Biochemist: A tyrosine sits amid greasy and charged side chains on the helical face of our target, a DUF3791 domain-containing protein from Bacteroidales.

The target sequence is: MNSDILRDKAEYLMSLISHFAERNGLSVPQAYRYVKRYGGICLVDEHYDIMHTLSFTDALGSMTMYMKRQGGAVG

The starting minibinder is: SKKKSPVERLEEFLKKVVYLDEDADEDDDDEERDRRIFLKLLFKMDLLIEEESEKQIKELLKVLKKYMSPSKAEMIIDLALWLKRRA

Structure prediction before any mutation:
Amino acid sequence: MNSDILRDKAEYLMSLISHFAERNGLSVPQAYRYVKRYGGICLVDEHYDIMHTLSFTDALGSMTMYMKRQGGAVG
Amino acid sequence: SKKKSPVERLEEFLKKVVYLDEDADEDDDDEERDRRIFLKLLFKMDLLIEEESEKQIKELLKVLKKYMSPSKAEMIIDLALWLKRRA
């Protein structure tokens, strides 16, 4: 794995988690645990190339809907 | 001649990271600055975790808890381990 790409993915992931936390009134650690539990980490890791070309709002919405389909109740 | 331990390196970094916050862009808001500092720490933790031993992880976690909440410290360790397994 190219380390520059891995760092870009980590930065993108943390942006999504932070904004998910803010949107839903969660602390960042709470949002992280939720996003990890309902497949959001894997979603971003596997689909980074497509997700980061969307508007941030669309990417965040897509991740939120995906996690709801995985059994999550937030969003 | 003697190598600094990961714990010593982490503590030195945490003191520097607060000092280096002054390198932020003047247009950054507080959230952007906090996120950048978090990412610097995350990538440093990835380098510091050499063997993933339970003892090393507990020692690093103890140092982190001096500077942040237990939940945040655990999140950083967990993310660093995830990154290390992806490399």

How do they meet?

Structural biologist: The binder's fourth helix lies against that tyrosine, Tyr32, while its second helix covers the target's Arg7, Ala10, Glu11 and Met14. Structures and outcomes here are computed, not measured, and reflect how a model judges each variant's interface.

Biochemist: Do the binder mutations phenylalanine 38 to tyrosine and leucine 79 to glutamine together make it stickier?

Structural biologist: Phe38 rests on the target's Met14, and Leu79 on its Tyr32. The mutant is predicted to be less sticky, with no reliable placement on the target. Both mutations add polarity at greasy contacts, a plausible cost, but I cannot separate their effects.

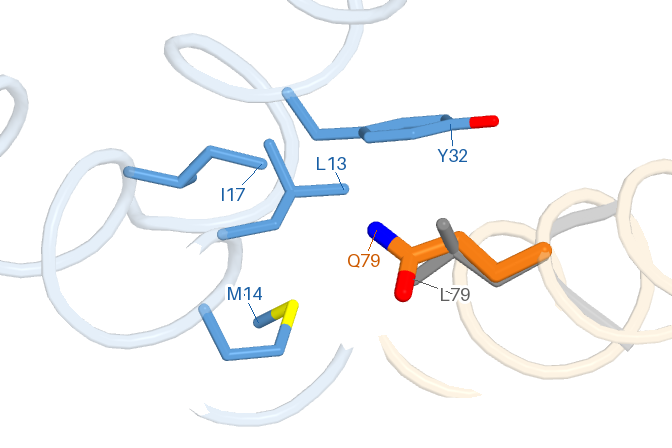
Leucine 79 to glutamine, overlaid on the earlier pose, with the old side chain gray, the new one orange, and target Leu13, Met14, Ile17 and Tyr32 blue. The close-ups each come from a single predicted structure, whose polar contacts are dashed; the text counts only contacts that most of the models share.

Biochemist: What is the net effect of aspartate 46 to glycine on the starting design?

Structural biologist: Asp46, in the second helix, has no lasting contact with the target. The prediction is a net gain in binding, so this becomes the running best. Glycine has no lasting contact either, so the contacts do not explain the gain.

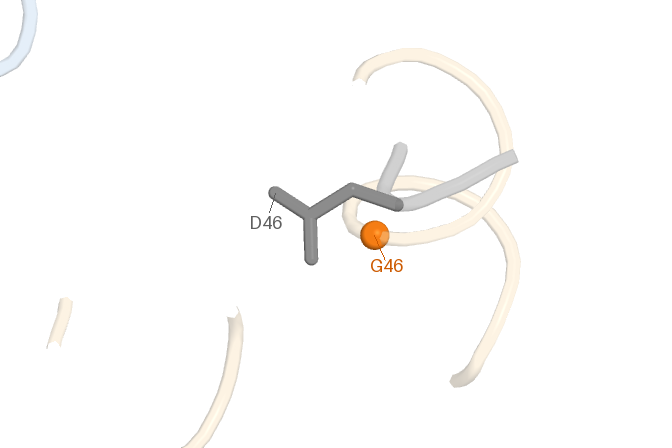
Aspartate 46 to glycine, with no target residue near enough to draw.

Biochemist: Does phenylalanine 43 to lysine make the association less stable?

Structural biologist: Phe43, also in the second helix, lies against target Leu6, Arg7 and Ala10. Yes, the modelled association is far less stable, and its geometry is uncertain. Lysine probably sacrifices nonpolar packing while bringing positive charge near that arginine.

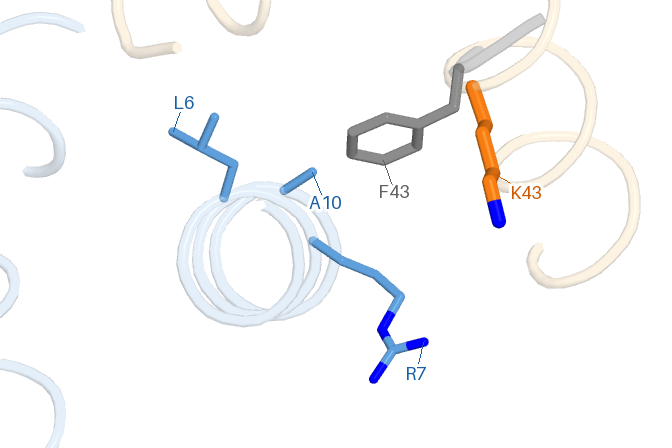
Phenylalanine 43 to lysine, beside target Leu6, Arg7 and Ala10.

Biochemist: Does phenylalanine 43 to glutamine strengthen or weaken the complex?

Structural biologist: This takes the same ring off the same patch, and is predicted to weaken the complex, though less severely than lysine. No clear pose emerges. Glutamine is neutral, which suggests that losing the ring matters even without charge repulsion.

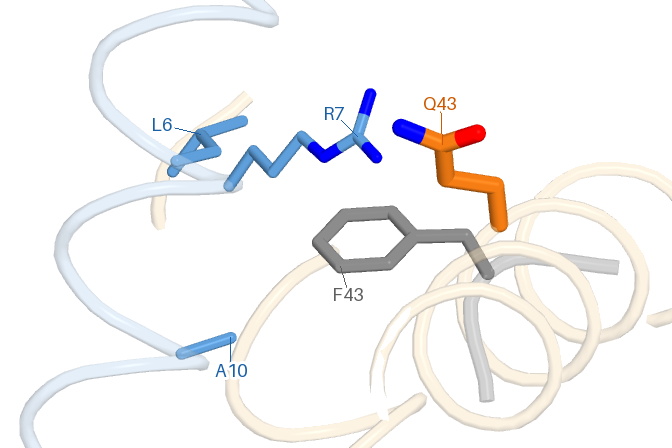
Phenylalanine 43 to glutamine, beside target Leu6, Arg7 and Ala10.

Biochemist: Does leucine 79 to tyrosine make the binder stickier?

Structural biologist: Leu79 presses against target Tyr32 from the fourth helix. No, the mutant is computed to be much less sticky, and cannot be placed reliably. A bulky ring tipped with a hydroxyl may not fit the space that leucine fills.

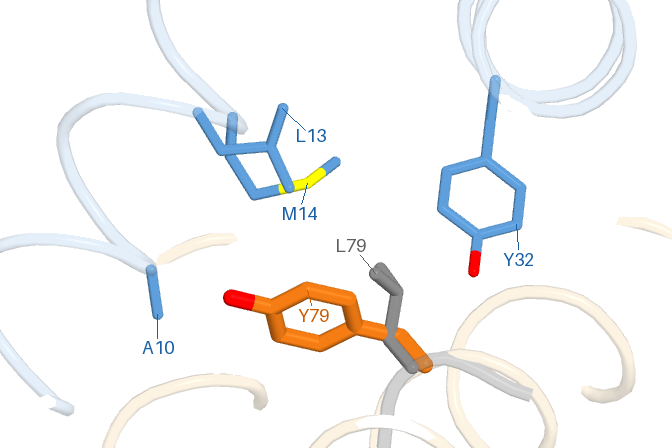
Leucine 79 to tyrosine, among target Ala10, Leu13, Met14 and Tyr32.

Biochemist: What is the net effect of aspartate 78 to valine with leucine 79 to valine?

Structural biologist: Both original residues touch target Tyr32. Asp78 also hydrogen-bonds to it and forms a salt bridge with target Lys36. A large net loss in binding is predicted, without a dependable pose. Valine cannot make those polar bonds and is a poor helix former, but either mutation could be responsible.

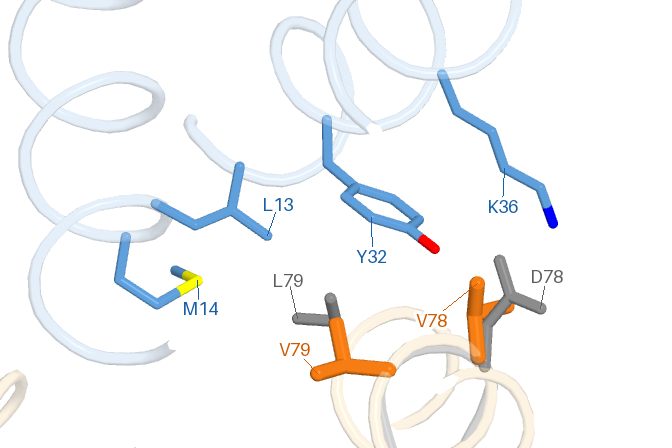
Aspartate 78 to valine and leucine 79 to valine, overlaid on the earlier pose near target Leu13, Met14, Tyr32 and Lys36.

Biochemist: Does aspartate 78 to phenylalanine make the association less stable?

Structural biologist: The aspartate links target Tyr32 and Lys36. Yes, the association is expected to be far less stable. The new arrangement is unresolved, but an aromatic ring apparently cannot stand in for a carboxylate, even beside a tyrosine.

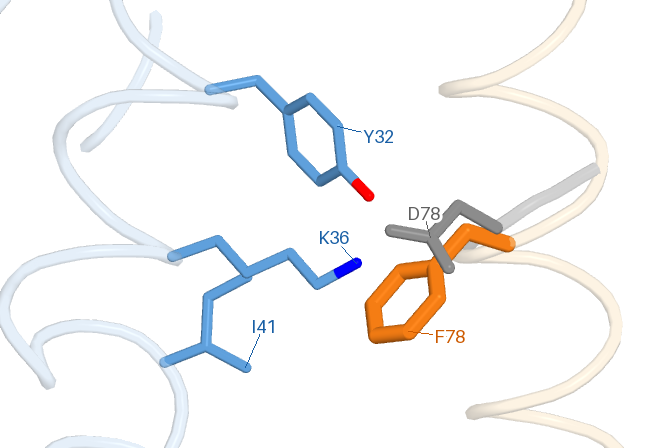
Aspartate 78 to phenylalanine, near target Tyr32, Lys36 and Ile41.

Biochemist: Does phenylalanine 43 to lysine with tryptophan 82 to phenylalanine strengthen or weaken the complex?

Structural biologist: Phe43 covers the patch around target Ala10, while Trp82, on the fourth helix, spans target Leu13, Ile41 and Asp45. The pair greatly weakens the predicted complex and leaves its shape in doubt. The lysine alone already does that, so the smaller ring's cost is unknown.

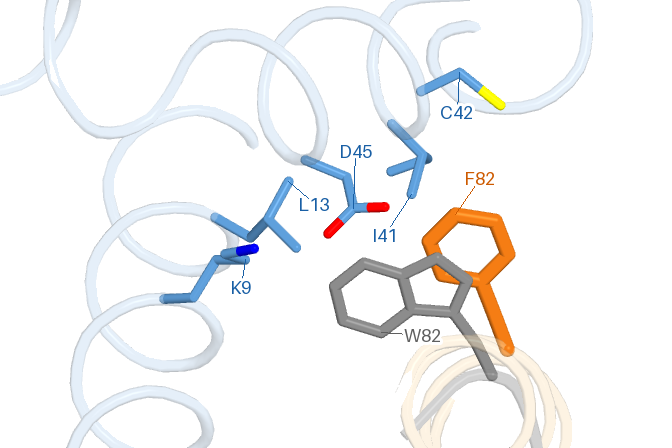
Tryptophan 82 to phenylalanine, among target Lys9, Leu13, Ile41, Cys42 and Asp45.

Biochemist: Do methionine 75 to tryptophan and aspartate 78 to glutamate make the binder stickier?

Structural biologist: Met75 nestles against target Val28 and Tyr32, a helical turn from Asp78 and its bridge to target Lys36. No, the modelled binder is far less sticky, with no settled position. Tryptophan may crowd the site, and glutamate may hold the charge too far out, but neither appears alone.

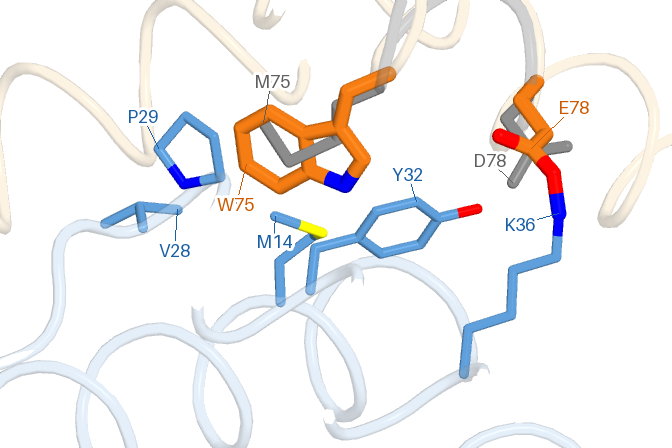
Methionine 75 to tryptophan and aspartate 78 to glutamate, near target Met14, Val28, Pro29, Tyr32 and Lys36.

Biochemist: What is the net effect of serine 71 to glutamate with aspartate 78 to alanine?

Structural biologist: Ser71, early in the fourth helix, touches target Pro29, and Asp78 holds target Tyr32 and Lys36. Predicted binding suffers a large net loss, with no trustworthy contacts to inspect. Removing the aspartate's bonds could explain it, though the glutamate may contribute.

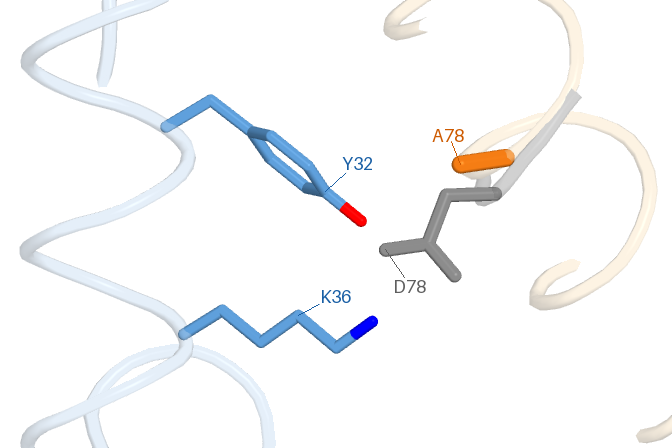
Aspartate 78 to alanine, beside target Tyr32 and Lys36.

Biochemist: Do phenylalanine 43 to glutamine and aspartate 78 to tyrosine make the association less stable?

Structural biologist: The original residues meet separate target patches, around Ala10 and Tyr32 respectively. Yes, computed stability falls sharply, and the pose is unclear. The drop exceeds that for glutamine alone, suggesting that replacing the aspartate adds its own harm.

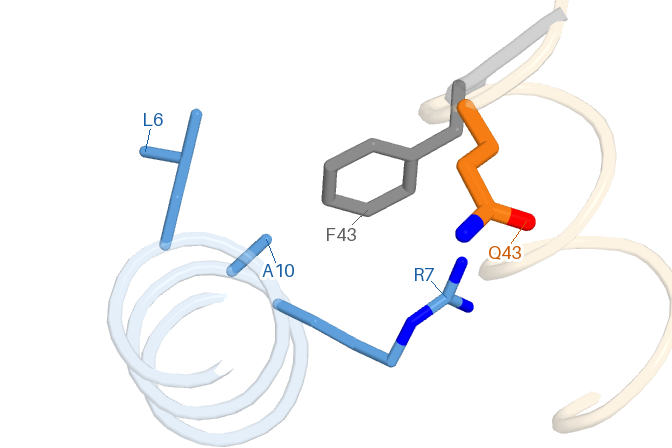
Phenylalanine 43 to glutamine, overlaid on the earlier pose beside target Leu6, Arg7 and Ala10.

Biochemist: Does aspartate 78 to valine by itself strengthen or weaken the complex?

Structural biologist: Again the aspartate's partners are target Tyr32 and Lys36. Valine is predicted to weaken the complex greatly, leaving no convincing pose. This mutation alone could therefore account for the double valine result, probably through the lost hydrogen bond and salt bridge.

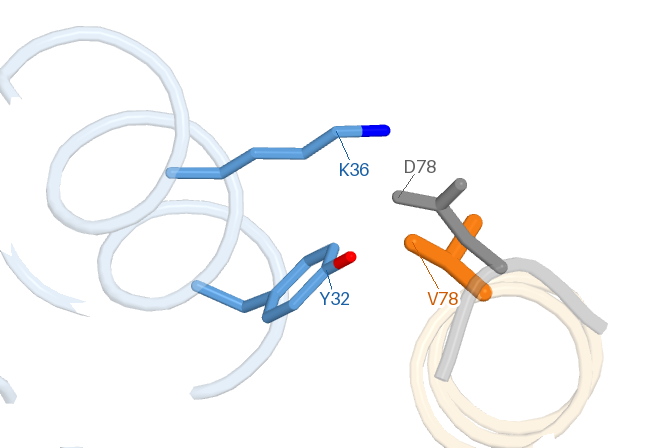
Aspartate 78 to valine, beside target Tyr32 and Lys36.

Biochemist: Does phenylalanine 43 to aspartate make the binder stickier?

Structural biologist: The ring touches target Leu6, Ala10 and the positive Arg7. No, the mutant is expected to be less sticky, though the loss is milder than with lysine. Its placement is uncertain, but an opposite charge near the arginine seems not to repay the lost packing.

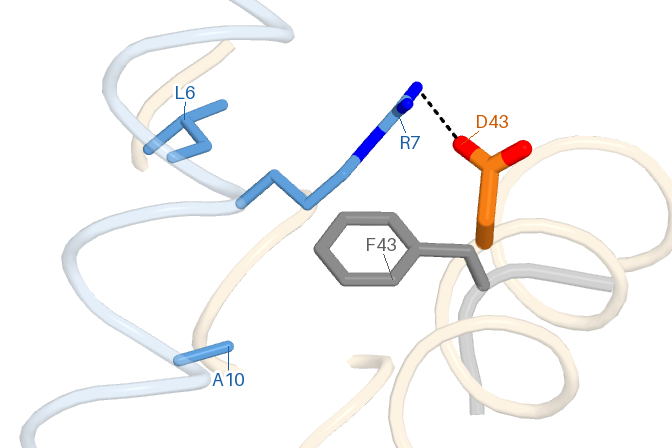
Phenylalanine 43 to aspartate, beside target Leu6, Arg7 and Ala10.

Biochemist: What is the net effect of alanine 87 to glutamine?

Structural biologist: Ala87, at the binder's tail, only grazes target Leu6. A net gain in binding is predicted, and Gln87 joins Gly46 in the running best. Glutamine brushes that leucine just as lightly, so the contacts offer no explanation.

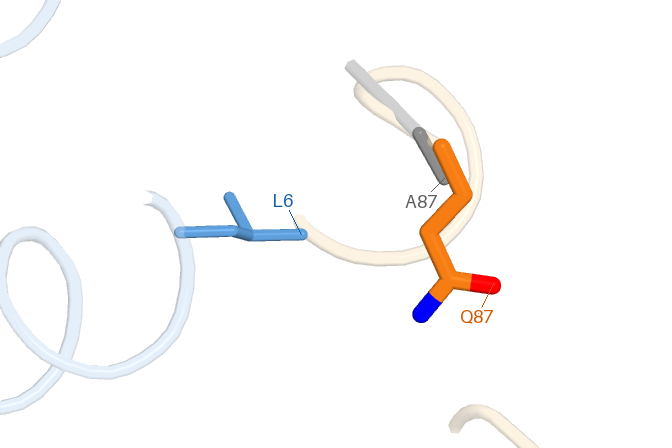
Alanine 87 to glutamine, near target Leu6.

Biochemist: On this background, does phenylalanine 43 to lysine make the association less stable?

Structural biologist: Here Phe43 sits against target Arg7 and Ala10. Yes, the modelled association is much less stable, with no well-defined pose. Lost packing and like charges remain the likely reasons.

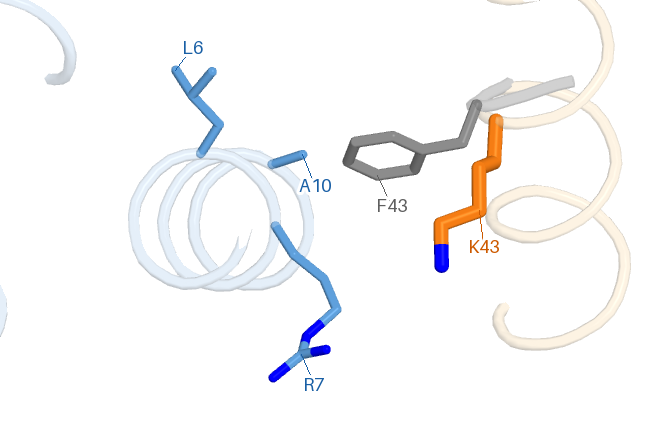
Phenylalanine 43 to lysine, near target Leu6, Arg7 and Ala10.

Biochemist: Does aspartate 78 to methionine with tryptophan 82 to arginine strengthen or weaken the complex?

Structural biologist: Asp78 bonds to target Tyr32 and Lys36, while Trp82 here covers target Lys9, Leu13, Ile41 and Asp45. The pair is predicted to weaken the complex greatly, and the binder's position is left uncertain. Methionine gives up the salt bridge, and arginine puts a charge where a broad ring meets greasy side chains, so either could be to blame.

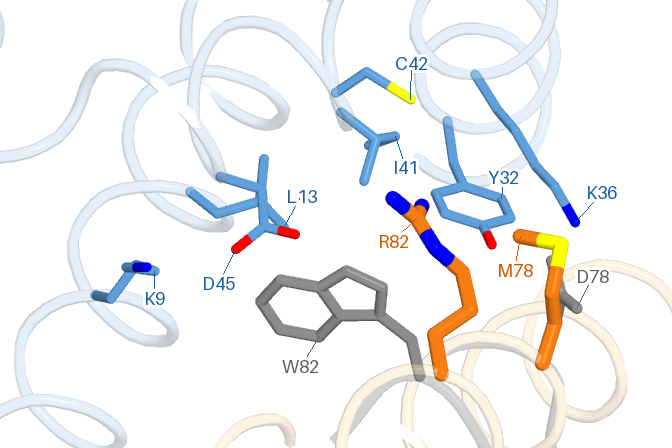
Tryptophan 82 to arginine and aspartate 78 to methionine, overlaid on the earlier pose near target Lys9, Leu13, Tyr32, Lys36, Ile41 and Asp45.

Biochemist: Do phenylalanine 43 to lysine and lysine 72 to tyrosine make the binder stickier?

Structural biologist: Phe43 rests on target Arg7 and Ala10, while Lys72, on the fourth helix, scarcely reaches target Pro29. Yes, the mutant is predicted to be far stickier and becomes the running best. Tyr72 now lies against that proline, and Lys43 only skims target Arg7 and Glu11. The binder's Leu42 takes over from its Leu39 against target Glu11 and Met14, and binder Glu31 no longer sits near the like-charged target Glu22.

Only Tyr72 distinguishes this from the Lys43 mutant on the same background, so it earns the credit for the rescue. Aromatic rings pack well on proline, and this one may favor a shifted fit that no longer needs Phe43. Whether Lys43 helps or is merely tolerated is unknown.

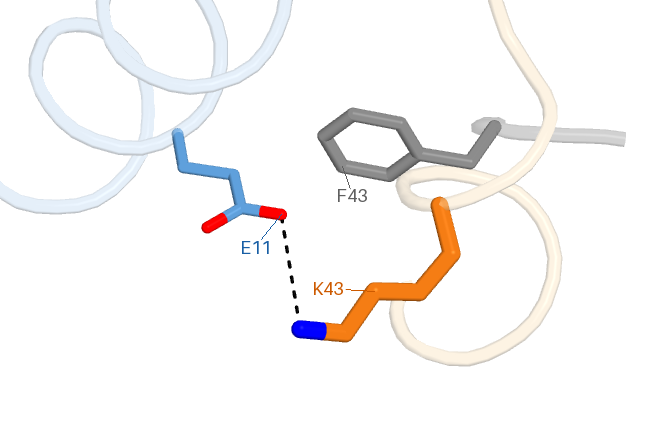
Phenylalanine 43 to lysine near target Glu11, with the old binder overlaid on the new pose.

Biochemist: Which design ranks highest overall?

Structural biologist: The one carrying Lys43, Gly46, Tyr72 and Gln87, which is predicted to bind far better than the start.

Its sequence is: SKKKSPVERLEEFLKKVVYLDEDADEDDDDEERDRRIFLKLLKKMGLLIEEESEKQIKELLKVLKKYMSPSYAEMIIDLALWLKRRQ

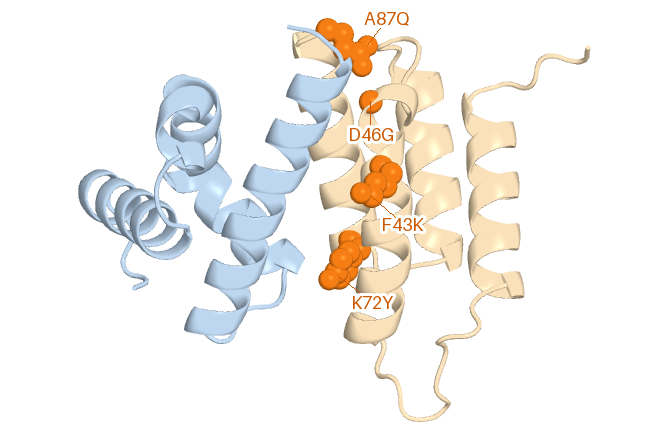
The whole final complex, with the target pale blue, the binder pale orange and side chains that differ from the start as orange spheres.

Biochemist: So what does this target want from a binder?

Structural biologist: The predictions favor a helix that surrounds target Tyr32 with nonpolar Met75 and Leu79 and a short acidic Asp78, which also pairs with target Lys36. At one end, the binder's Ser71 and aromatic Tyr72 meet target Pro29. At the other, its broad Trp82 covers target Lys9, Leu13, Ile41 and Asp45. Binder Leu83 touches target Leu6 and Ala10, and binder Arg86 forms a salt bridge with target Asp45, though neither is varied here. The second helix supplies greasy Phe38 and Leu42 against target Met14.

The predictions disfavor removing the binder's carboxylate at 78, putting tyrosine at 79, or making 43 polar without Tyr72 present. The cases against changing 38, 71, 75 and 82 are weaker, resting on paired mutations. The predictions also favor keeping Gly46 and Gln87, for reasons the contacts do not reveal.